The target is UPF0342 protein CJ205_06735 from Aerococcaceae.

Target sequence: MSNNIYDTANQLERDLRESELFASLKDAFEGIQNNEEASELFEEFKEASQKYQMYQMMGQQPSEEEQKELQELSERVTENEHIKALMDAEQQLNQLIQDINNIITKPLLEVYQPEQEEK

Starting minibinder sequence: MFPNLQVLEIRLLIVKKLAGKDNPELISLYRQAKFIFGFIEQKYSELRAAQKRYSENGDDKDLVEISFTNFQIEYAAEKFLEVEAKFYEALANQ

Backbone model:
């Protein structure tokens, strides 16, 4: 009996869908969507991330006032129970995806960096 | 959406390979894609550092940085794909 890589990947998808992590993510998204204050605050935070990205890509720094505004926005974001729940779930998902990627790329790293060779 | 850096690297290599030396538009689009990719590389490094701090200390400040950086990566990846699409459109009209 051979194991098809795609069958294994589909099983991983099913396992993720049934996980507590996925349930937590779905619940957090719904909590934000059902709360107008949380939705508006999350959009403001997302827009700030784009604005700050443009500064960084142009080699510019935000003004002192803009930095204070971002700090205040960040505090409001962490105080919102719905947004914090989403951030927690997304971080756990990001870590899980990184762990899976590390597992599946391990044999490739072994091909490109044999232990017996030095530069 | 959470882009895979290795997939983006492969896409960049394809764009580089197809850029014509005598075609200024393709070269310009390749250079834009390369710049965006470099930004994404930097942001992945910052993301991993913030994730490590968060795993060690549980500080909400690091959780916010993780979320903020993920949005930046997502937006930069969207920009990369837009530039790539323009590249292939320009290539098809060549």
């Amino acid at each position: 009996m051979s194991n098809n890589i795609y069958d294994t990947a589909n099983q991983l998808e099913r396992d993720l869908r049934e996980s507590e992590l996925f349930a937590s993510l779905k619940d957090a998204f719904e909590g934000i969507q059902n709360n107008e204050e949380a939705s508006e605050l999350f959009e403001e935070f997302k827009e700030a991330s784009q604005k700050y990205q443009m500064y960084q890509m142009m080699g510019q720094q935000p003004s002192e006032e803009e930095q204070k505004e971002l700090q205040e926005l960040s505090e409001r974001v962490t105080e919102n129970e719905h947004i914090k729940a989403l951030m927690d779930a997304e971080q756990q998902l990001n870590q899980l995806i990184q762990d899976i990627n590390n597992i599946i790329t391990k044999p490739l790293l072994e091909v490109y960096q044999p232990e017996q060779e030095e530069k | 959406m959470f882009p895979n850096l290795q997939v983006l690297e492969i896409r960049l290599l394809i764009v580089k390979k197809l850029a014509g030396k005598d075609n200024p538009e393709l070269i310009s689009l390749y250079r834009q894609a390369k710049f965006i990719f470099g930004f994404i590389e930097q942001k992945y490094s910052e993301l991993r550092a913030a994730q490590k701090r968060y795993s060690e200390n549980g500080d909400d400040k690091d959780l916010v940085e993780i979320s903020f950086t993920n949005f930046q990566i997502e937006y930069a990846a969207e920009k990369f794909l837009e530039v790539e699409a323009k590249f292939y459109e320009a290539l098809a009209n060549q």

All structures and binding effects described here are computed, not measured.

## Mutant 1: K17R

Lys17, in the binder's first helix, has no stable contact with the target. The K17R mutant outperforms the starting design in silico and becomes the current lead. Arg17 finds no lasting partner in this model either, but binder Phe2 now packs against target Leu93, while Asn4 and the Pro3 backbone hydrogen-bond to target Gln98. The benefit may therefore be indirect.

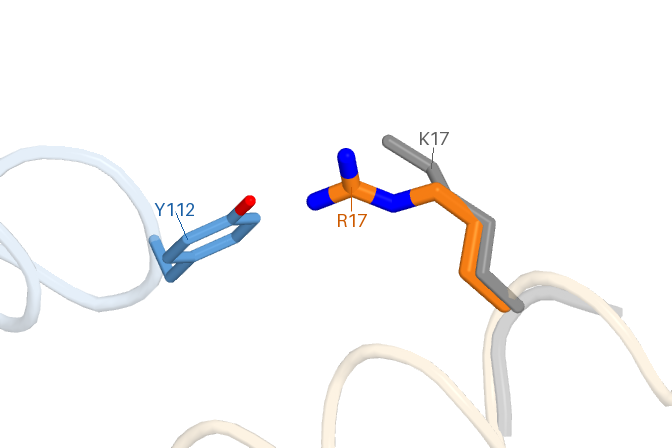
K17R near target Tyr112, with the old binder overlaid on the new pose, the old side chain in gray, the new one in orange and the target residue in blue. In every panel, a dashed line is a polar contact in that particular model; the discussion ignores those that don't recur across predictions.

## Mutant 2: E9K and F39A

Glu9 in helix 1 rests on target Leu109, and Phe39 in helix 2 lies against target Gln53, Gln56 and Met57. Together, E9K and F39A outperform the current lead in silico, and both are carried forward. The new side chains only graze the target, but binder Ile36, Lys43 and Val64 gain packing against target Met57, Gln53 and Met87, respectively. Removing a bulky ring may let helix 2 settle, although this pair alone cannot show which substitution matters.

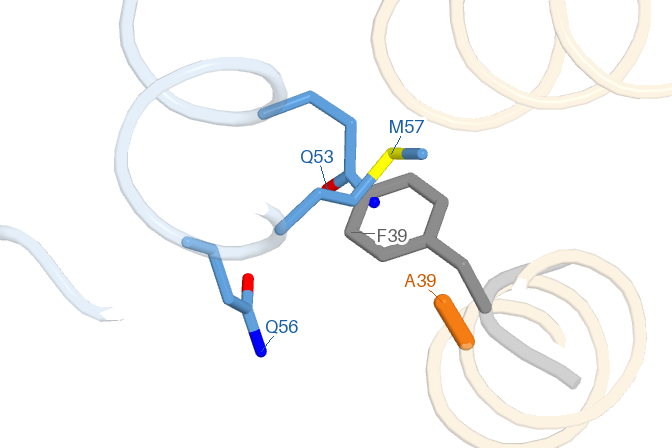
F39A beside target Gln53, Gln56 and Met57.

## Mutant 3: F35H

F35H puts a more polar ring in helix 2, where Phe35 only brushes target Met57. In silico, the mutant matches the current lead and is not kept. Histidine makes the same faint contact, suggesting that this position contributes little.

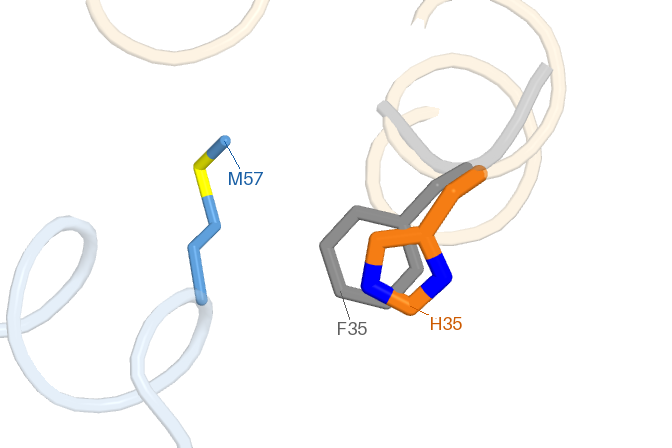
F35H next to target Met57.

## Mutant 4: K43R and L63I

Lys43 in helix 2 leans on target Gln53 and hydrogen-bonds to Gln56; Leu63 in helix 3 meets target Met87 and Asp88. Combining K43R with L63I leaves predicted performance about the same, so neither is retained. Arg43 preserves the lysine's interactions, and Ile63 keeps the leucine's partners while adding target Gln91. Both positions seem to accept similar chemistry.

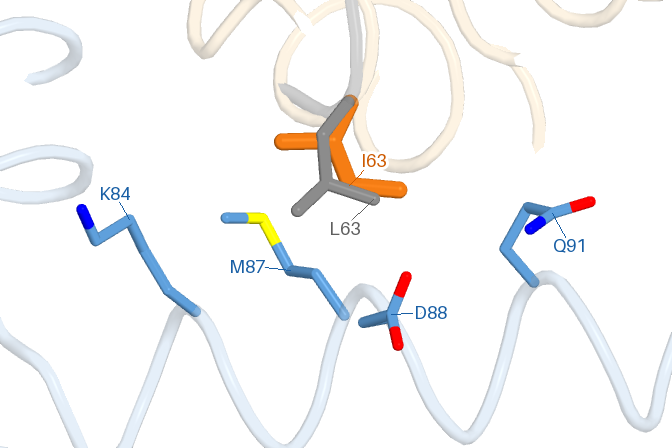
L63I among target Lys84, Met87, Asp88 and Gln91.

## Mutant 5: F71I

Phe71 in helix 3 sits against target Phe42, Phe45, Lys46 and Ser49. F71I performs on a par with the current lead in silico, and phenylalanine stays. Isoleucine loses Phe42 but holds the other partners, while binder Ser67 picks up target Phe45. A smaller hydrophobic side chain apparently suffices.

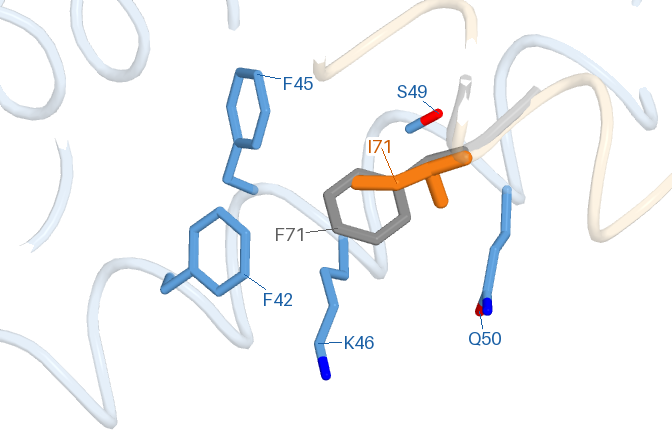
F71I with target Phe42, Phe45, Lys46, Ser49 and Gln50.

## Mutant 6: Q6F and L63Y

Gln6 in helix 1 hydrogen-bonds to target Thr105 and the Asn102 backbone and touches Leu109; binder Leu63 contacts target Met87 and Asp88. With Q6F and L63Y, the design underperforms the current lead by a wide margin in silico and is dropped.

Tyr63 adds hydrogen bonds to the target backbone at Lys84 and Asp88, but Phe6 cannot form the glutamine's bonds, and binder Phe2 and Pro3 lose contacts. A loosened N-terminal region is a plausible cause, though the tyrosine's bulk may also contribute.

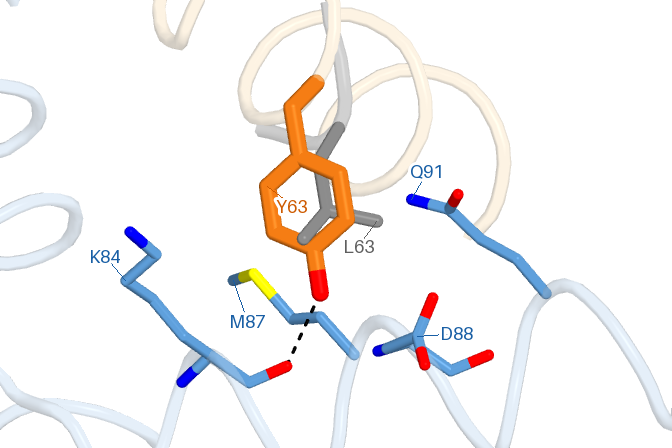
L63Y alongside target Lys84, Met87, Asp88 and Gln91.

## Mutant 7: F2E and A76G

Phe2, in the binder's N-terminal loop, covers target Leu93, Asn94 and Ile97, while Ala76 in helix 3 skims target Gln53 and Met57. F2E with A76G underperforms in silico, leaving the current lead in place. Glu2 hydrogen-bonds to Asn94 but gives up Leu93 and Ile97, hydrophobic residues that probably suit a ring better than a charge. Gly76 remains at the fringe, yet glycine can destabilize a helix, so either substitution could be responsible.

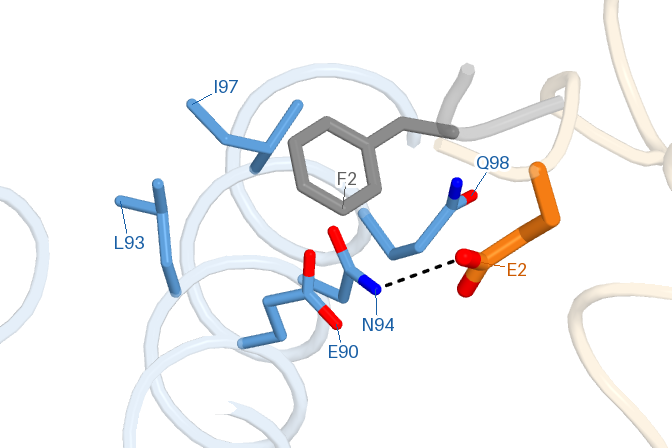
F2E near target Glu90, Leu93, Asn94, Ile97 and Gln98.

## Mutant 8: Q6D and A76F

Q6D replaces the glutamine that bonds to target Asn102 and Thr105, and A76F enlarges the alanine lying near target Gln53 and Met57. This mutant greatly underperforms the current lead in silico and is set aside.

Phe76 packs against both nearby residues, but Asp6 makes neither of the glutamine's hydrogen bonds, and binder Pro3 and Asn4 lose theirs too. Aspartate is shorter and, like phenylalanine, lacks a side-chain donor. That could explain both results at position 6, although neither substitution is tested alone.

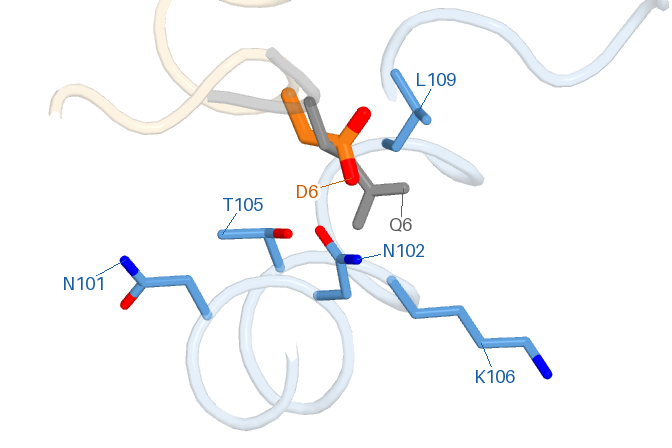
Q6D with target Asn101, Asn102, Thr105, Lys106 and Leu109.

## Mutant 9: Y44F and S67T

Tyr44 in helix 2 scarcely reaches target Gln98, and Ser67 in helix 3 contacts target Met87. The in silico result for Y44F plus S67T is roughly a tie, so the current lead stands. Phe44 stays peripheral, while Thr67 adds target Phe42 and Phe45. There appears to be room for its methyl group, but little reward.

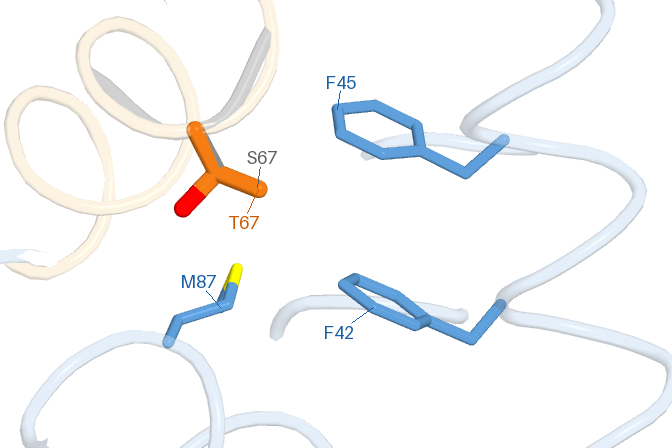
S67T facing target Phe42, Phe45 and Met87.

## Mutant 10: K9E and Y44F

Binder Lys9 lightly touches target Leu109 and Gln113, as Tyr44 does target Gln98. The reversion K9E, paired with Y44F, is level with the current lead in silico and is not adopted. Glu9 regains its packing on Leu109, and Phe44 again does little. Since either charge seems acceptable at position 9, F39A is the likelier source of the gain in mutant 2.

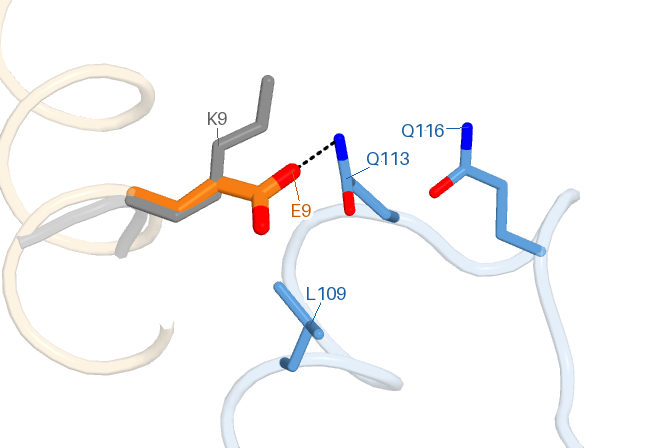
K9E near target Leu109, Gln113 and Gln116.

## Mutant 11: I66H

Ile66 in helix 3 makes glancing contact with target Gln91. I66H neither outperforms nor underperforms the current lead in silico, and isoleucine remains. His66 packs against Gln91, but binder Tyr54 stops doing so, which may amount to an even trade.

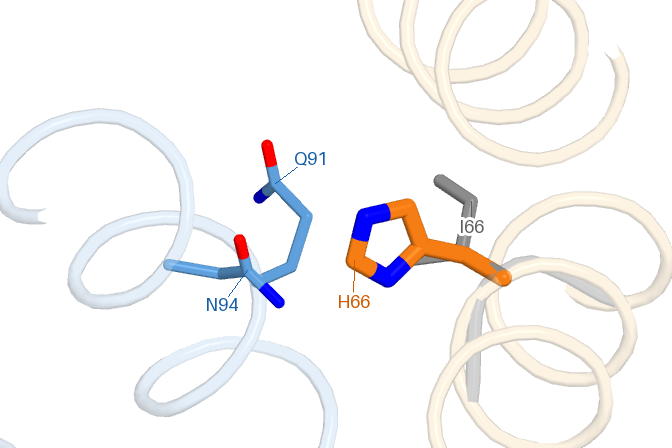
I66H beside target Gln91 and Asn94.

## Mutant 12: K9R and D60E

Binder Lys9 grazes target Leu109 and Gln113; Asp60 in helix 3 touches target Thr78 and forms a salt bridge with Lys84. K9R and D60E together make no clear difference in silico and are left out. Arg9 stays marginal, while Glu60 shifts its packing from Thr78 to Lys84 and keeps the salt bridge. Charge may matter more than length at position 60.

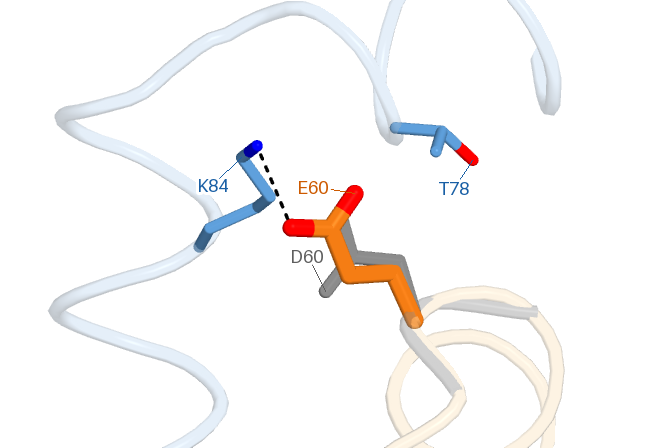
D60E with target Thr78 and Lys84.

## Mutant 13: V64I

Val64 in helix 3 nestles among target Phe45, Thr78 and Met87. V64I keeps pace with the current lead in silico without replacing it. Isoleucine exchanges Thr78 for target Val77 and retains the others, so this largely hydrophobic patch seems to accommodate either branched residue.

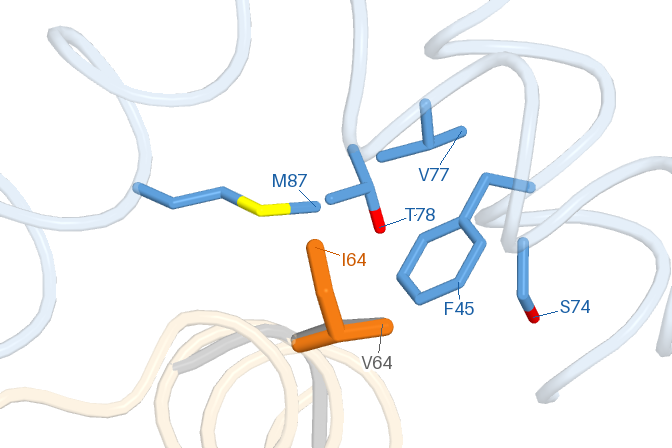
V64I among target Phe45, Ser74, Val77, Thr78 and Met87.

## Mutant 14: F71D and A76L

F71D changes the ring lying against target Phe42, Phe45, Lys46 and Ser49, while A76L extends the alanine that brushes target Gln53 and Met57. In silico, the pair underperforms the current lead and is discarded.

Asp71 gains a salt bridge with Lys46 but loses both target phenylalanines, whereas the tolerated isoleucine keeps Phe45. Lost hydrophobic packing is thus a likely cost. Leu76 may share the blame: as it packs against Gln53 and Met57, binder Lys43 and Ile36 lose those contacts.

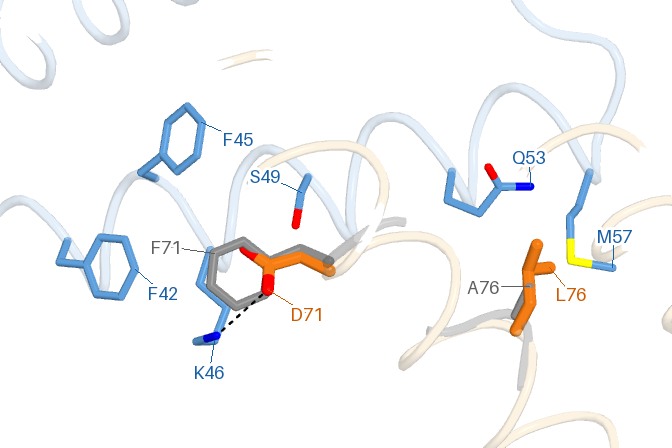
F71D and A76L with target Phe42, Phe45, Lys46, Ser49, Gln53 and Met57.

## Mutant 15: P3N

Pro3, in the N-terminal loop, hydrogen-bonds through its backbone to target Gln98. P3N is comparable to the current lead in silico, so proline is kept. Asn3 forms the same bond, presumably because it needs only main-chain atoms.

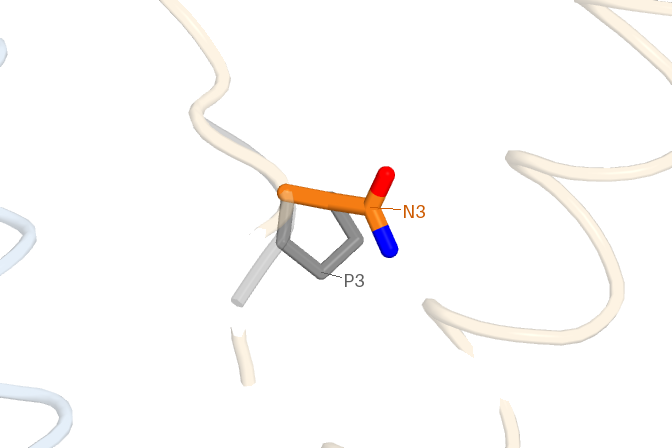
The P3N substitution in the binder.

## Mutant 16: P3Y

P3Y places an aromatic ring on the same residue, whose backbone bonds to target Gln98. Predicted performance is essentially unchanged, and the current lead holds. The bond persists with Tyr3, although binder Phe2 loses target Ile97, suggesting that side-chain identity matters little at position 3.

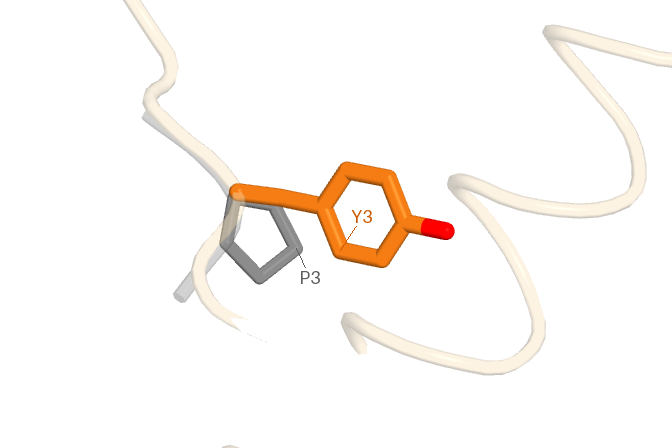
The P3Y substitution in the binder.

## The final design and the target's preferences

The best design overall is mutant 2, which carries E9K, K17R and F39A. It far outperforms the starting design in silico, and its interface is predicted with confidence.

Final sequence: MFPNLQVLKIRLLIVKRLAGKDNPELISLYRQAKFIFGAIEQKYSELRAAQKRYSENGDDKDLVEISFTNFQIEYAAEKFLEVEAKFYEALANQ

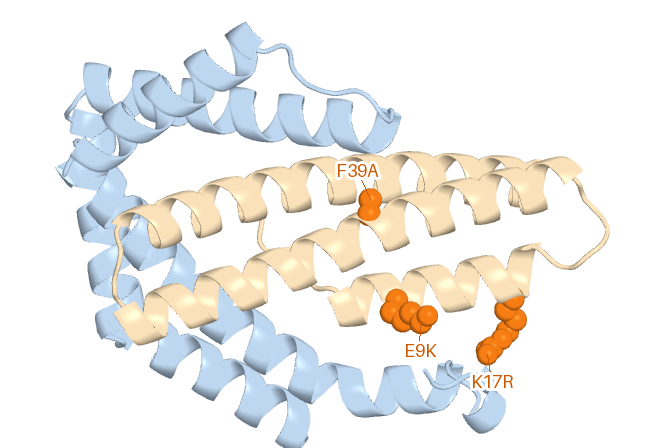
The final complex, with the target in pale blue, the binder in pale orange and side chains that differ from the start as orange spheres.

The predictions favor a hydrophobic face on binder helix 3, where Leu63, Val64, Phe68 and Phe71 cover the target surface around Phe42, Phe45, Tyr52 and Met87. Isoleucine is tolerated at 63, 64 and 71. Polar contacts border this face, including an acid at 60 for target Lys84 and a long basic residue at 43 for target Gln56. A small side chain appears preferable at 39.

Toward the binder's N-terminus, the models favor a hydrophobic residue at 2 for target Leu93 and Ile97, and glutamine at 6 for target Asn102 and Thr105. Arginine is preferred to lysine at 17, and in the final model it hydrogen-bonds to the backbone of target Tyr112.

Judging from paired substitutions, the predictions argue against acids at 2 or 71 and against removing the Gln6 amide. Tyrosine at 63 and replacements for Ala76 also warrant caution, since they appear only in mutants that underperform in silico.